# Fitting a minibinder to a DjlA domain protein

The target is a bacterial co-chaperone DjlA N-terminal domain-containing protein: MGIKTKTIAPFIAAAATAQGAYDEIAQECVADLAEELELNDLQKEVEAAFKKIEKLSDDDFDAYLEEAAKAVKAGEKEATLLISLQVLASDGVITADEMENYFAFAELLGIDDEKASELFDDFVEEADDLEIEA

The starting design is an 85-residue minibinder: SKKPGYKYIILIPKSKVSRKKFKILRSKFVRVIKEAYKDDPNVEEIAKLRLRENEETFIILFSKGLSAYVIFLNLRVYRAFVASQ

The site has a helical face, where the target's nonpolar M99, F103, F120 and V124 lie among acidic residues, and a strand running from L130 to E133, followed by A134. The binder lays its third helix on that face and pairs its first strand with the target's. Below, residues numbered above 85 belong to the target and the rest to the binder.

All structures and binding outcomes here are computed, and none has been checked by experiment. Each candidate is made from the working design, the best so far, and compared with it.

## The strand pairing and the helical face

Problem: Binder K7, in the loop before the first strand, becomes threonine. What does K7->T do?

Solution: Predicted affinity is far lower. Lysine rests against target V124 and forms a salt bridge with E125, whereas the candidate cannot be placed reliably. Short, neutral threonine probably supplies neither the reach nor the charge.

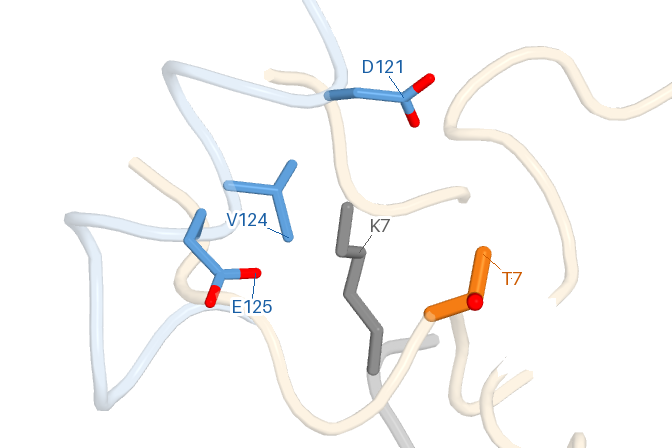
K7->T, with the old side chain in gray, the new one in orange, and target D121, V124 and E125 in blue. Throughout, dashed lines are the polar contacts of just the one model drawn; the text follows the consensus of the predictions, so the two can differ.

Problem: How do L11->V in the first strand and L75->R in the third helix fare together?

Solution: Predicted binding is sharply reduced, and no convincing complex forms. L11 lies across target E131 and E133, while L75 nestles among A96, M99, I132 and A134. A charge in that nonpolar patch is plausibly costly, but either swap could be responsible.

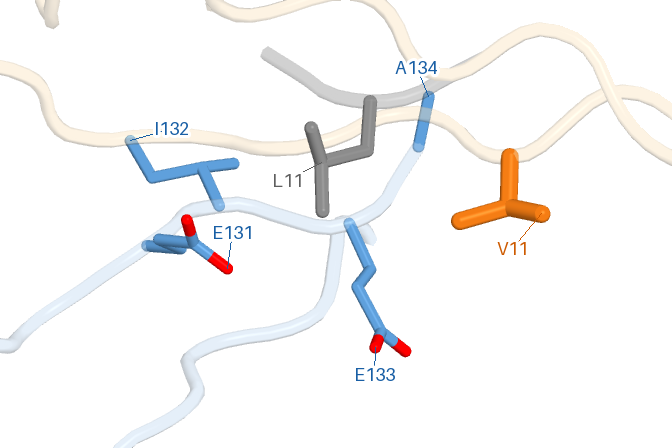
L11->V beside target E131, I132, E133 and A134.

Problem: What comes of F72->Y, which adds a hydroxyl to a ring in the third helix?

Solution: Predicted binding is essentially unchanged, so F72 stays. Both rings meet target M99, E100 and F103, and the hydroxyl finds no new partner.

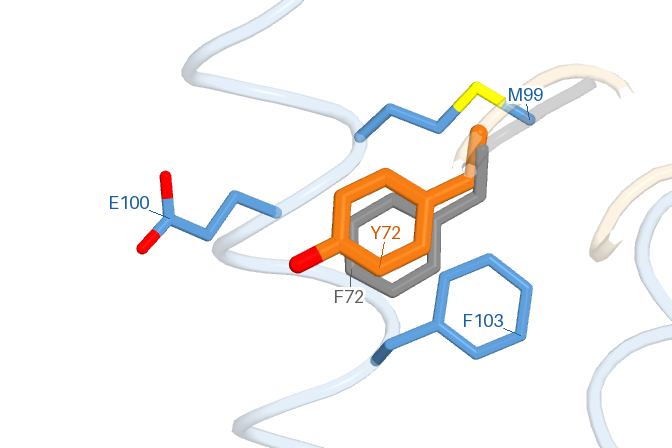
F72->Y with target M99, E100 and F103.

Problem: One residue earlier, what is the effect of I71->Y?

Solution: The candidate has much lower predicted affinity. Isoleucine touches target M99; with tyrosine, the binder's placement is uncertain. The larger ring may not fit the space.

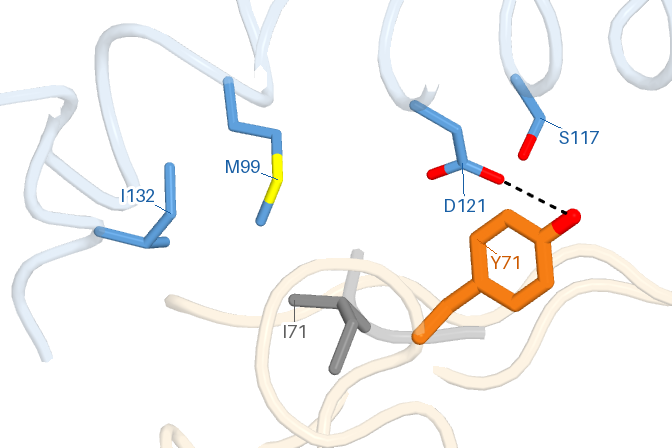
I71->Y with target M99, S117, D121 and I132.

Problem: What if I12->Y in the strand accompanies Y69->F in the helix?

Solution: Predicted binding is greatly reduced, with no dependable arrangement. I12 only grazes target A134. Y69 leans on F103 and D113 and hydrogen-bonds to S117 through its backbone, as phenylalanine also could. Added bulk at 12 or the missing hydroxyl at 69 might explain the loss.

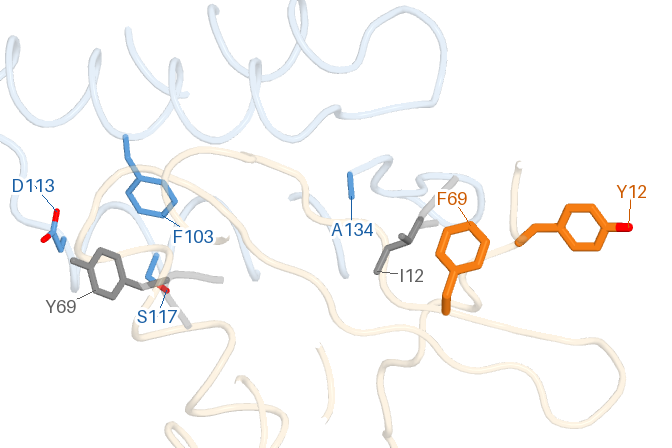
Y69->F and I12->Y with target F103, D113, S117 and A134.

## The acidic rim and the nonpolar patches

Problem: Near the binder's N terminus, does K2->R make a difference?

Solution: Predicted affinity is about the same, and the swap is set aside. Lysine just brushes target E125 and D128, and arginine makes no lasting contact, so little seems to be at stake.

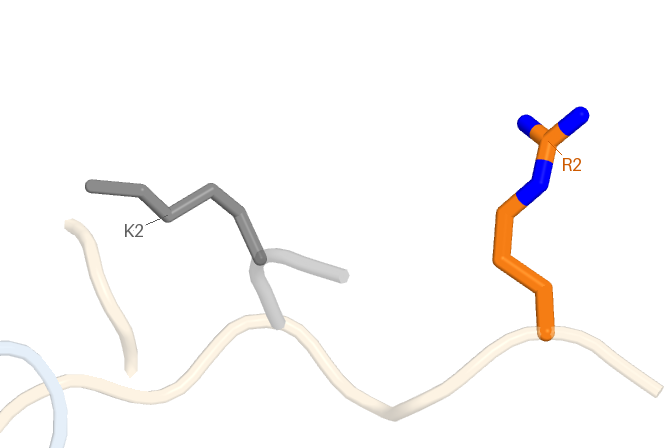
K2->R, with no target residue near enough to draw.

Problem: How does S67->N, in the loop leading into the third helix, turn out?

Solution: It leaves predicted affinity far lower and the binding geometry unresolved. Serine only skims target S117 and D121, so its contacts do not explain a loss this large.

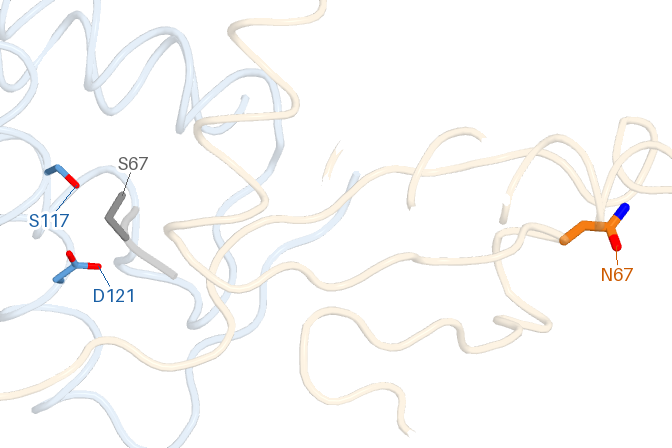
S67->N beside target S117 and D121.

Problem: Y8->M trades a ring in the first strand for a flexible chain. What follows?

Solution: Predicted binding is strongly reduced. Tyrosine covers target F120, V124 and I132 and hydrogen-bonds to D121, while the candidate has no trustworthy fit. Methionine likely replaces neither the broad ring nor its polar tip.

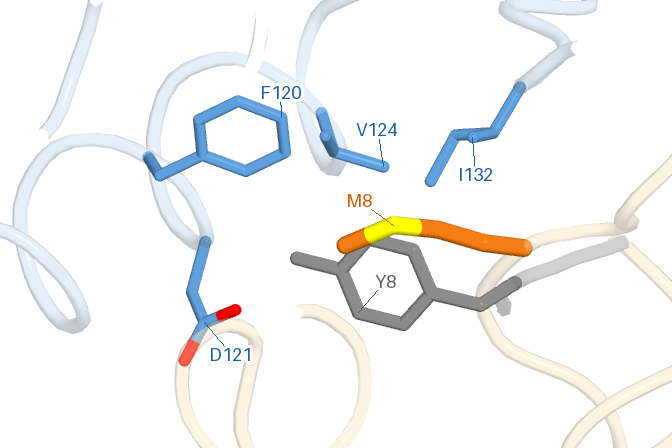
Y8->M with target F120, D121, V124 and I132.

Problem: F72->L trades a ring in the third helix for a branched chain. What follows here?

Solution: Predicted binding is improved, and this becomes the working design. Leucine keeps the contacts with target M99, E100 and F103. Elsewhere, binder R76 takes over the E100 salt bridge from R79, and I9 gains contact with target E131. Since both aromatic residues perform alike, the smaller side chain may let the helix settle better.

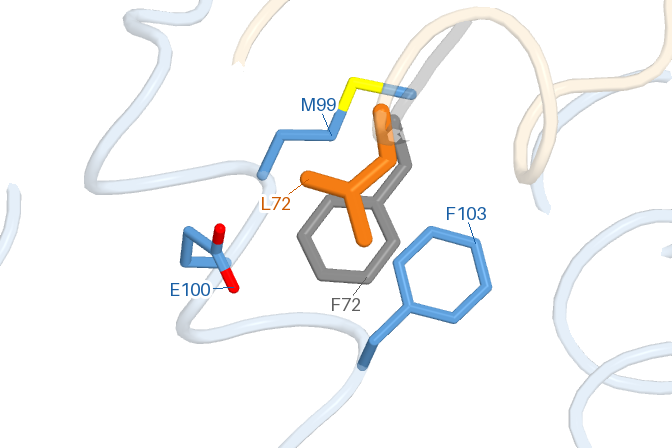
F72->L with target M99, E100 and F103.

Problem: What happens when K64->N removes a charge from a binder loop?

Solution: Predicted affinity is much lower, and the complex is no longer well defined. K64 forms a salt bridge with target E125 that asparagine cannot reproduce, suggesting that this pairing helps hold the binder in place.

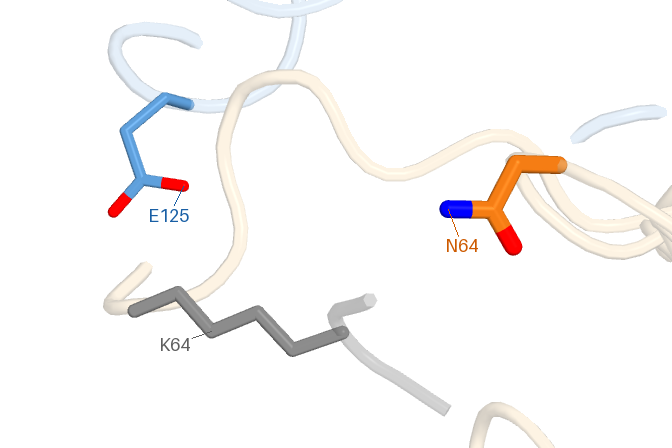
K64->N beside target E125.

Problem: What results from L11->R in the strand together with R79->G in the helix?

Solution: The pair greatly reduces predicted binding. R11 forms salt bridges with target E131 and E133, but leucine's packing and its backbone hydrogen bonds to I132 and A134 disappear. G79 gives up the bridge to D97. Binder K7 gains a hydrogen bond to the V124 backbone, yet Y8 loses V124, I10 loses I132 and K64 loses E125. The new charge pairs apparently cannot offset this wider disruption, which cannot be assigned to one swap.

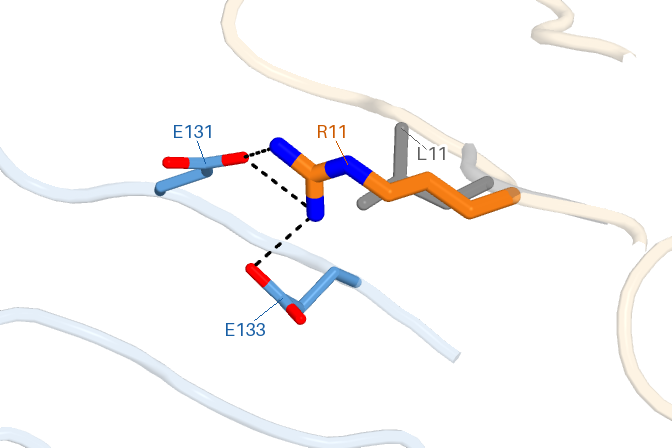
L11->R with target E131 and E133.

Problem: Two interface tyrosines change at once in Y8->N and Y69->F. How does the candidate compare?

Solution: Its predicted affinity is far lower, and it lacks a reliable position. Asparagine is probably too small and polar to cover target F120, V124 and I132, while F69 lacks the hydroxyl of a residue that meets F103 and D113. The methionine result casts suspicion on position 8, but Y69->F is not tested alone.

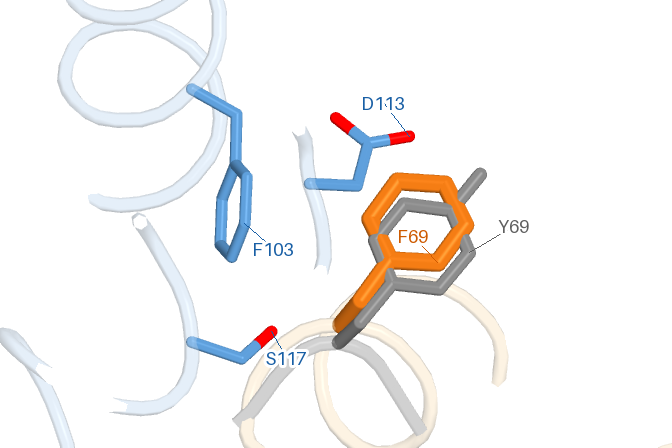
Y69->F with target F103, D113 and S117.

## The binder's loops and first strand

Problem: What does K7->N do alongside L72->F, which restores the starting residue?

Solution: Predicted binding is severely reduced, with no clear docking. In the working design, K7 touches target V124, and L72 touches M99, E100 and F103. Phenylalanine allows a defined complex in the starting design, so the shorter, neutral residue at 7 plausibly contributes, though its share is not isolated.

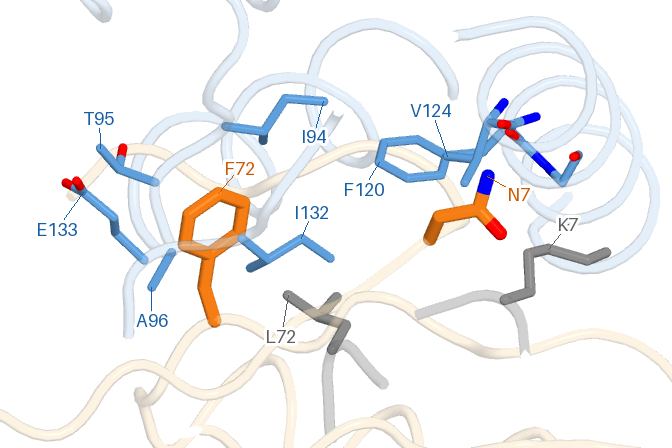
L72->F and K7->N, with target residues including A96, F120, D121, V124 and I132.

Problem: At the same loop position, what does K7->R do?

Solution: Predicted affinity is higher, and the swap joins the working design. Arginine keeps the contact with target V124, extends along D121 and forms a salt bridge with E125. Binder K2 also gains a hydrogen bond to the A127 backbone, and A68 meets F103. Arginine's broad, charged tip seems to suit this acidic rim better than lysine's amine.

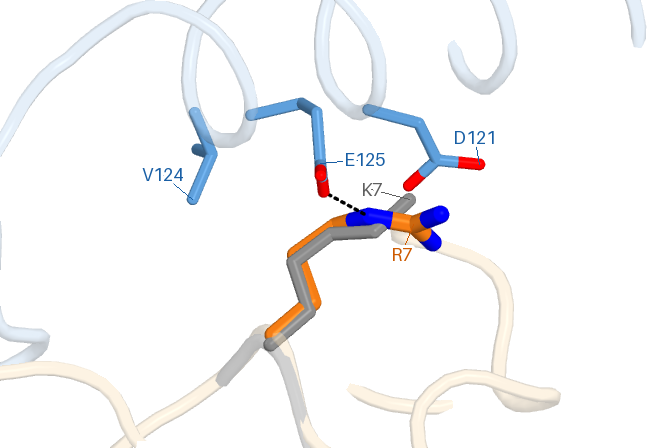
K7->R with target D121, V124 and E125.

Problem: How do K3->Y in the N-terminal loop and I10->L in the strand perform together?

Solution: They improve predicted binding, and both are carried forward. L10 retains isoleucine's contact with target I132 and adds A134. Y3 lightly touches D129 and E131, where K3 has no steady partner. Binder S1 gains hydrogen bonds to D128 and D129, and K2 trades its A127 bond for a salt bridge with E131, although A68 loses its packing against F103 and S117. The benefit could come from the strand, the loop or both.

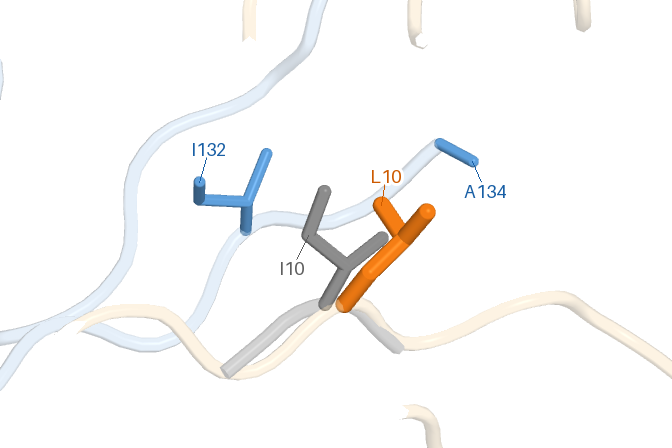
I10->L beside target I132 and A134.

Problem: What is the effect of exchanging two arginines, R7->V in the loop and R79->N in the helix?

Solution: Predicted affinity is far lower, and no credible complex emerges. In the working design, R7 forms salt bridges with target D121 and E125, touches V124 and pairs its backbone with L130, while R79 bridges to D97. Neutral replacements cannot keep those bridges, and either loss may matter.

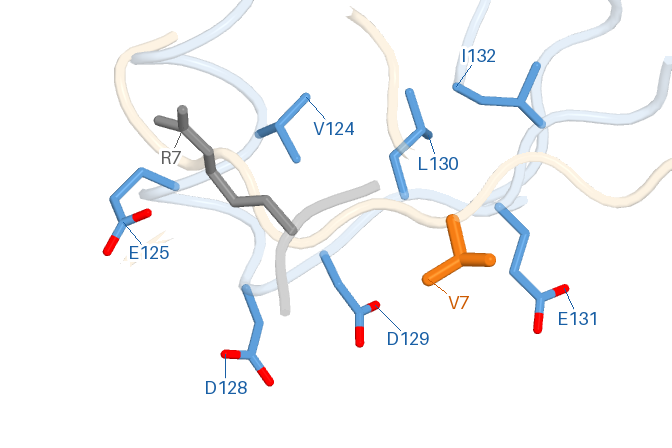
R7->V, with target residues including V124, E125 and L130.

Problem: Binder K2 now pairs with target E131. What does K2->Q change?

Solution: Predicted binding is about unchanged, and K2 remains. Glutamine only grazes D129 and E131, and binder L11 loses contact with E133. This salt bridge appears dispensable, perhaps because water competes readily at a chain end.

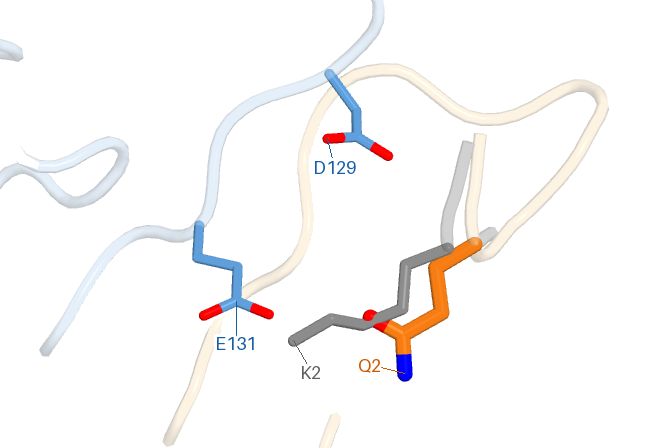
K2->Q with target D129 and E131.

Problem: In the loop before the third helix, how does L66->V fare?

Solution: Predicted affinity holds roughly level, so the working design keeps L66. Leucine scarcely reaches target D121, and valine has no stable contact. The hydrogen bond from binder S1 to D128 and the contact of L11 with E133 also go, apparently at little cost.

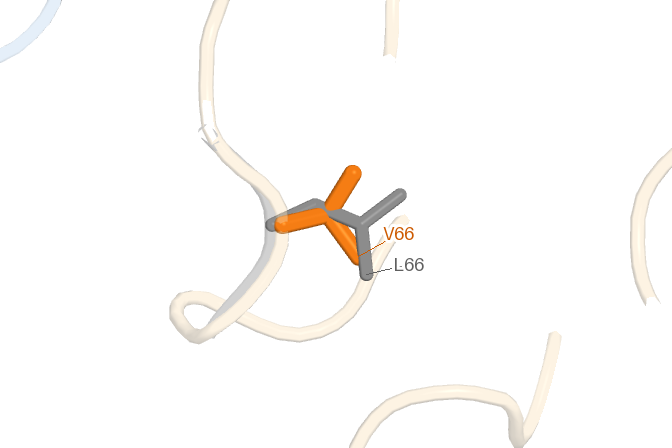
L66->V, with no target residue near enough to draw.

Problem: Within the first strand, what comes of I9->M?

Solution: Predicted binding is reduced, and I9 stays. Isoleucine lies against target D129 and E131 and shares backbone hydrogen bonds with L130 and I132. Methionine keeps only the I132 pairing, while binder S1 and K2 lose their links to D128, D129 and E131. Isoleucine's beta branching favors strand geometry and may steady the neighboring loop too.

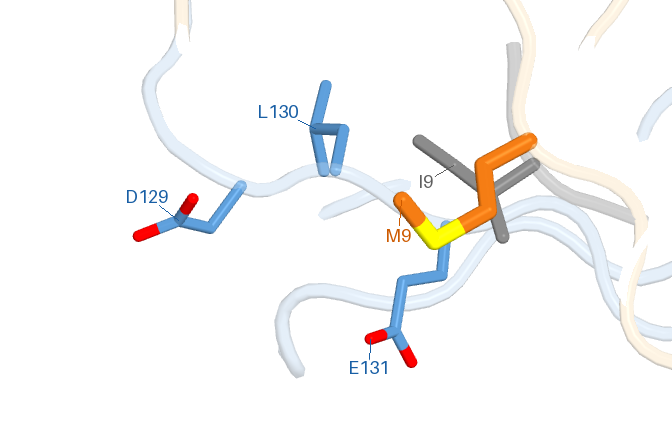
I9->M with target D129, L130 and E131.

## The whole interface

The best design carries F72->L, K7->R, K3->Y and I10->L, and its predicted affinity is far higher than that of the start.

Its sequence is: SKYPGYRYILLIPKSKVSRKKFKILRSKFVRVIKEAYKDDPNVEEIAKLRLRENEETFIILFSKGLSAYVILLNLRVYRAFVASQ

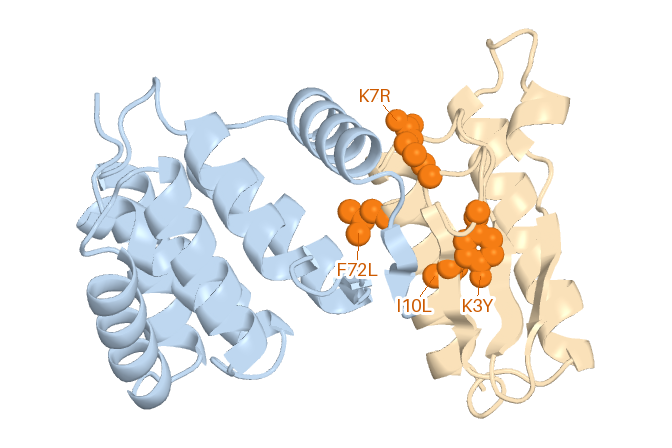
The final complex, with the target in pale blue, the binder in pale orange and the side chains that differ from the start as orange spheres.

The predictions favor a binder strand that pairs with the target's backbone from L130 to A134. It is best served by tyrosine at 8, for both nonpolar cover and a hydrogen bond, and by branched nonpolar residues at 9, 10 and 11. On the helical face, the favored design uses aliphatic I71, L72 and L75 around target M99, with Y69 against F103.

Around these patches, the predictions favor long, positive side chains: arginine at 7 for target D121 and E125, and lysine at 64. Binder R76 and R79 meet E100 and D97, though their separate worth is untested. Positions 2 and 66 tolerate the swaps tried.

The predictions argue against short neutral residues at 7 or 64, removing the ring at 8, methionine at 9, and larger side chains at 67 or 71. Arginine at 11 or 75 is also suspect, though seen only in paired swaps, and new salt bridges are not expected to repay lost backbone pairing and packing.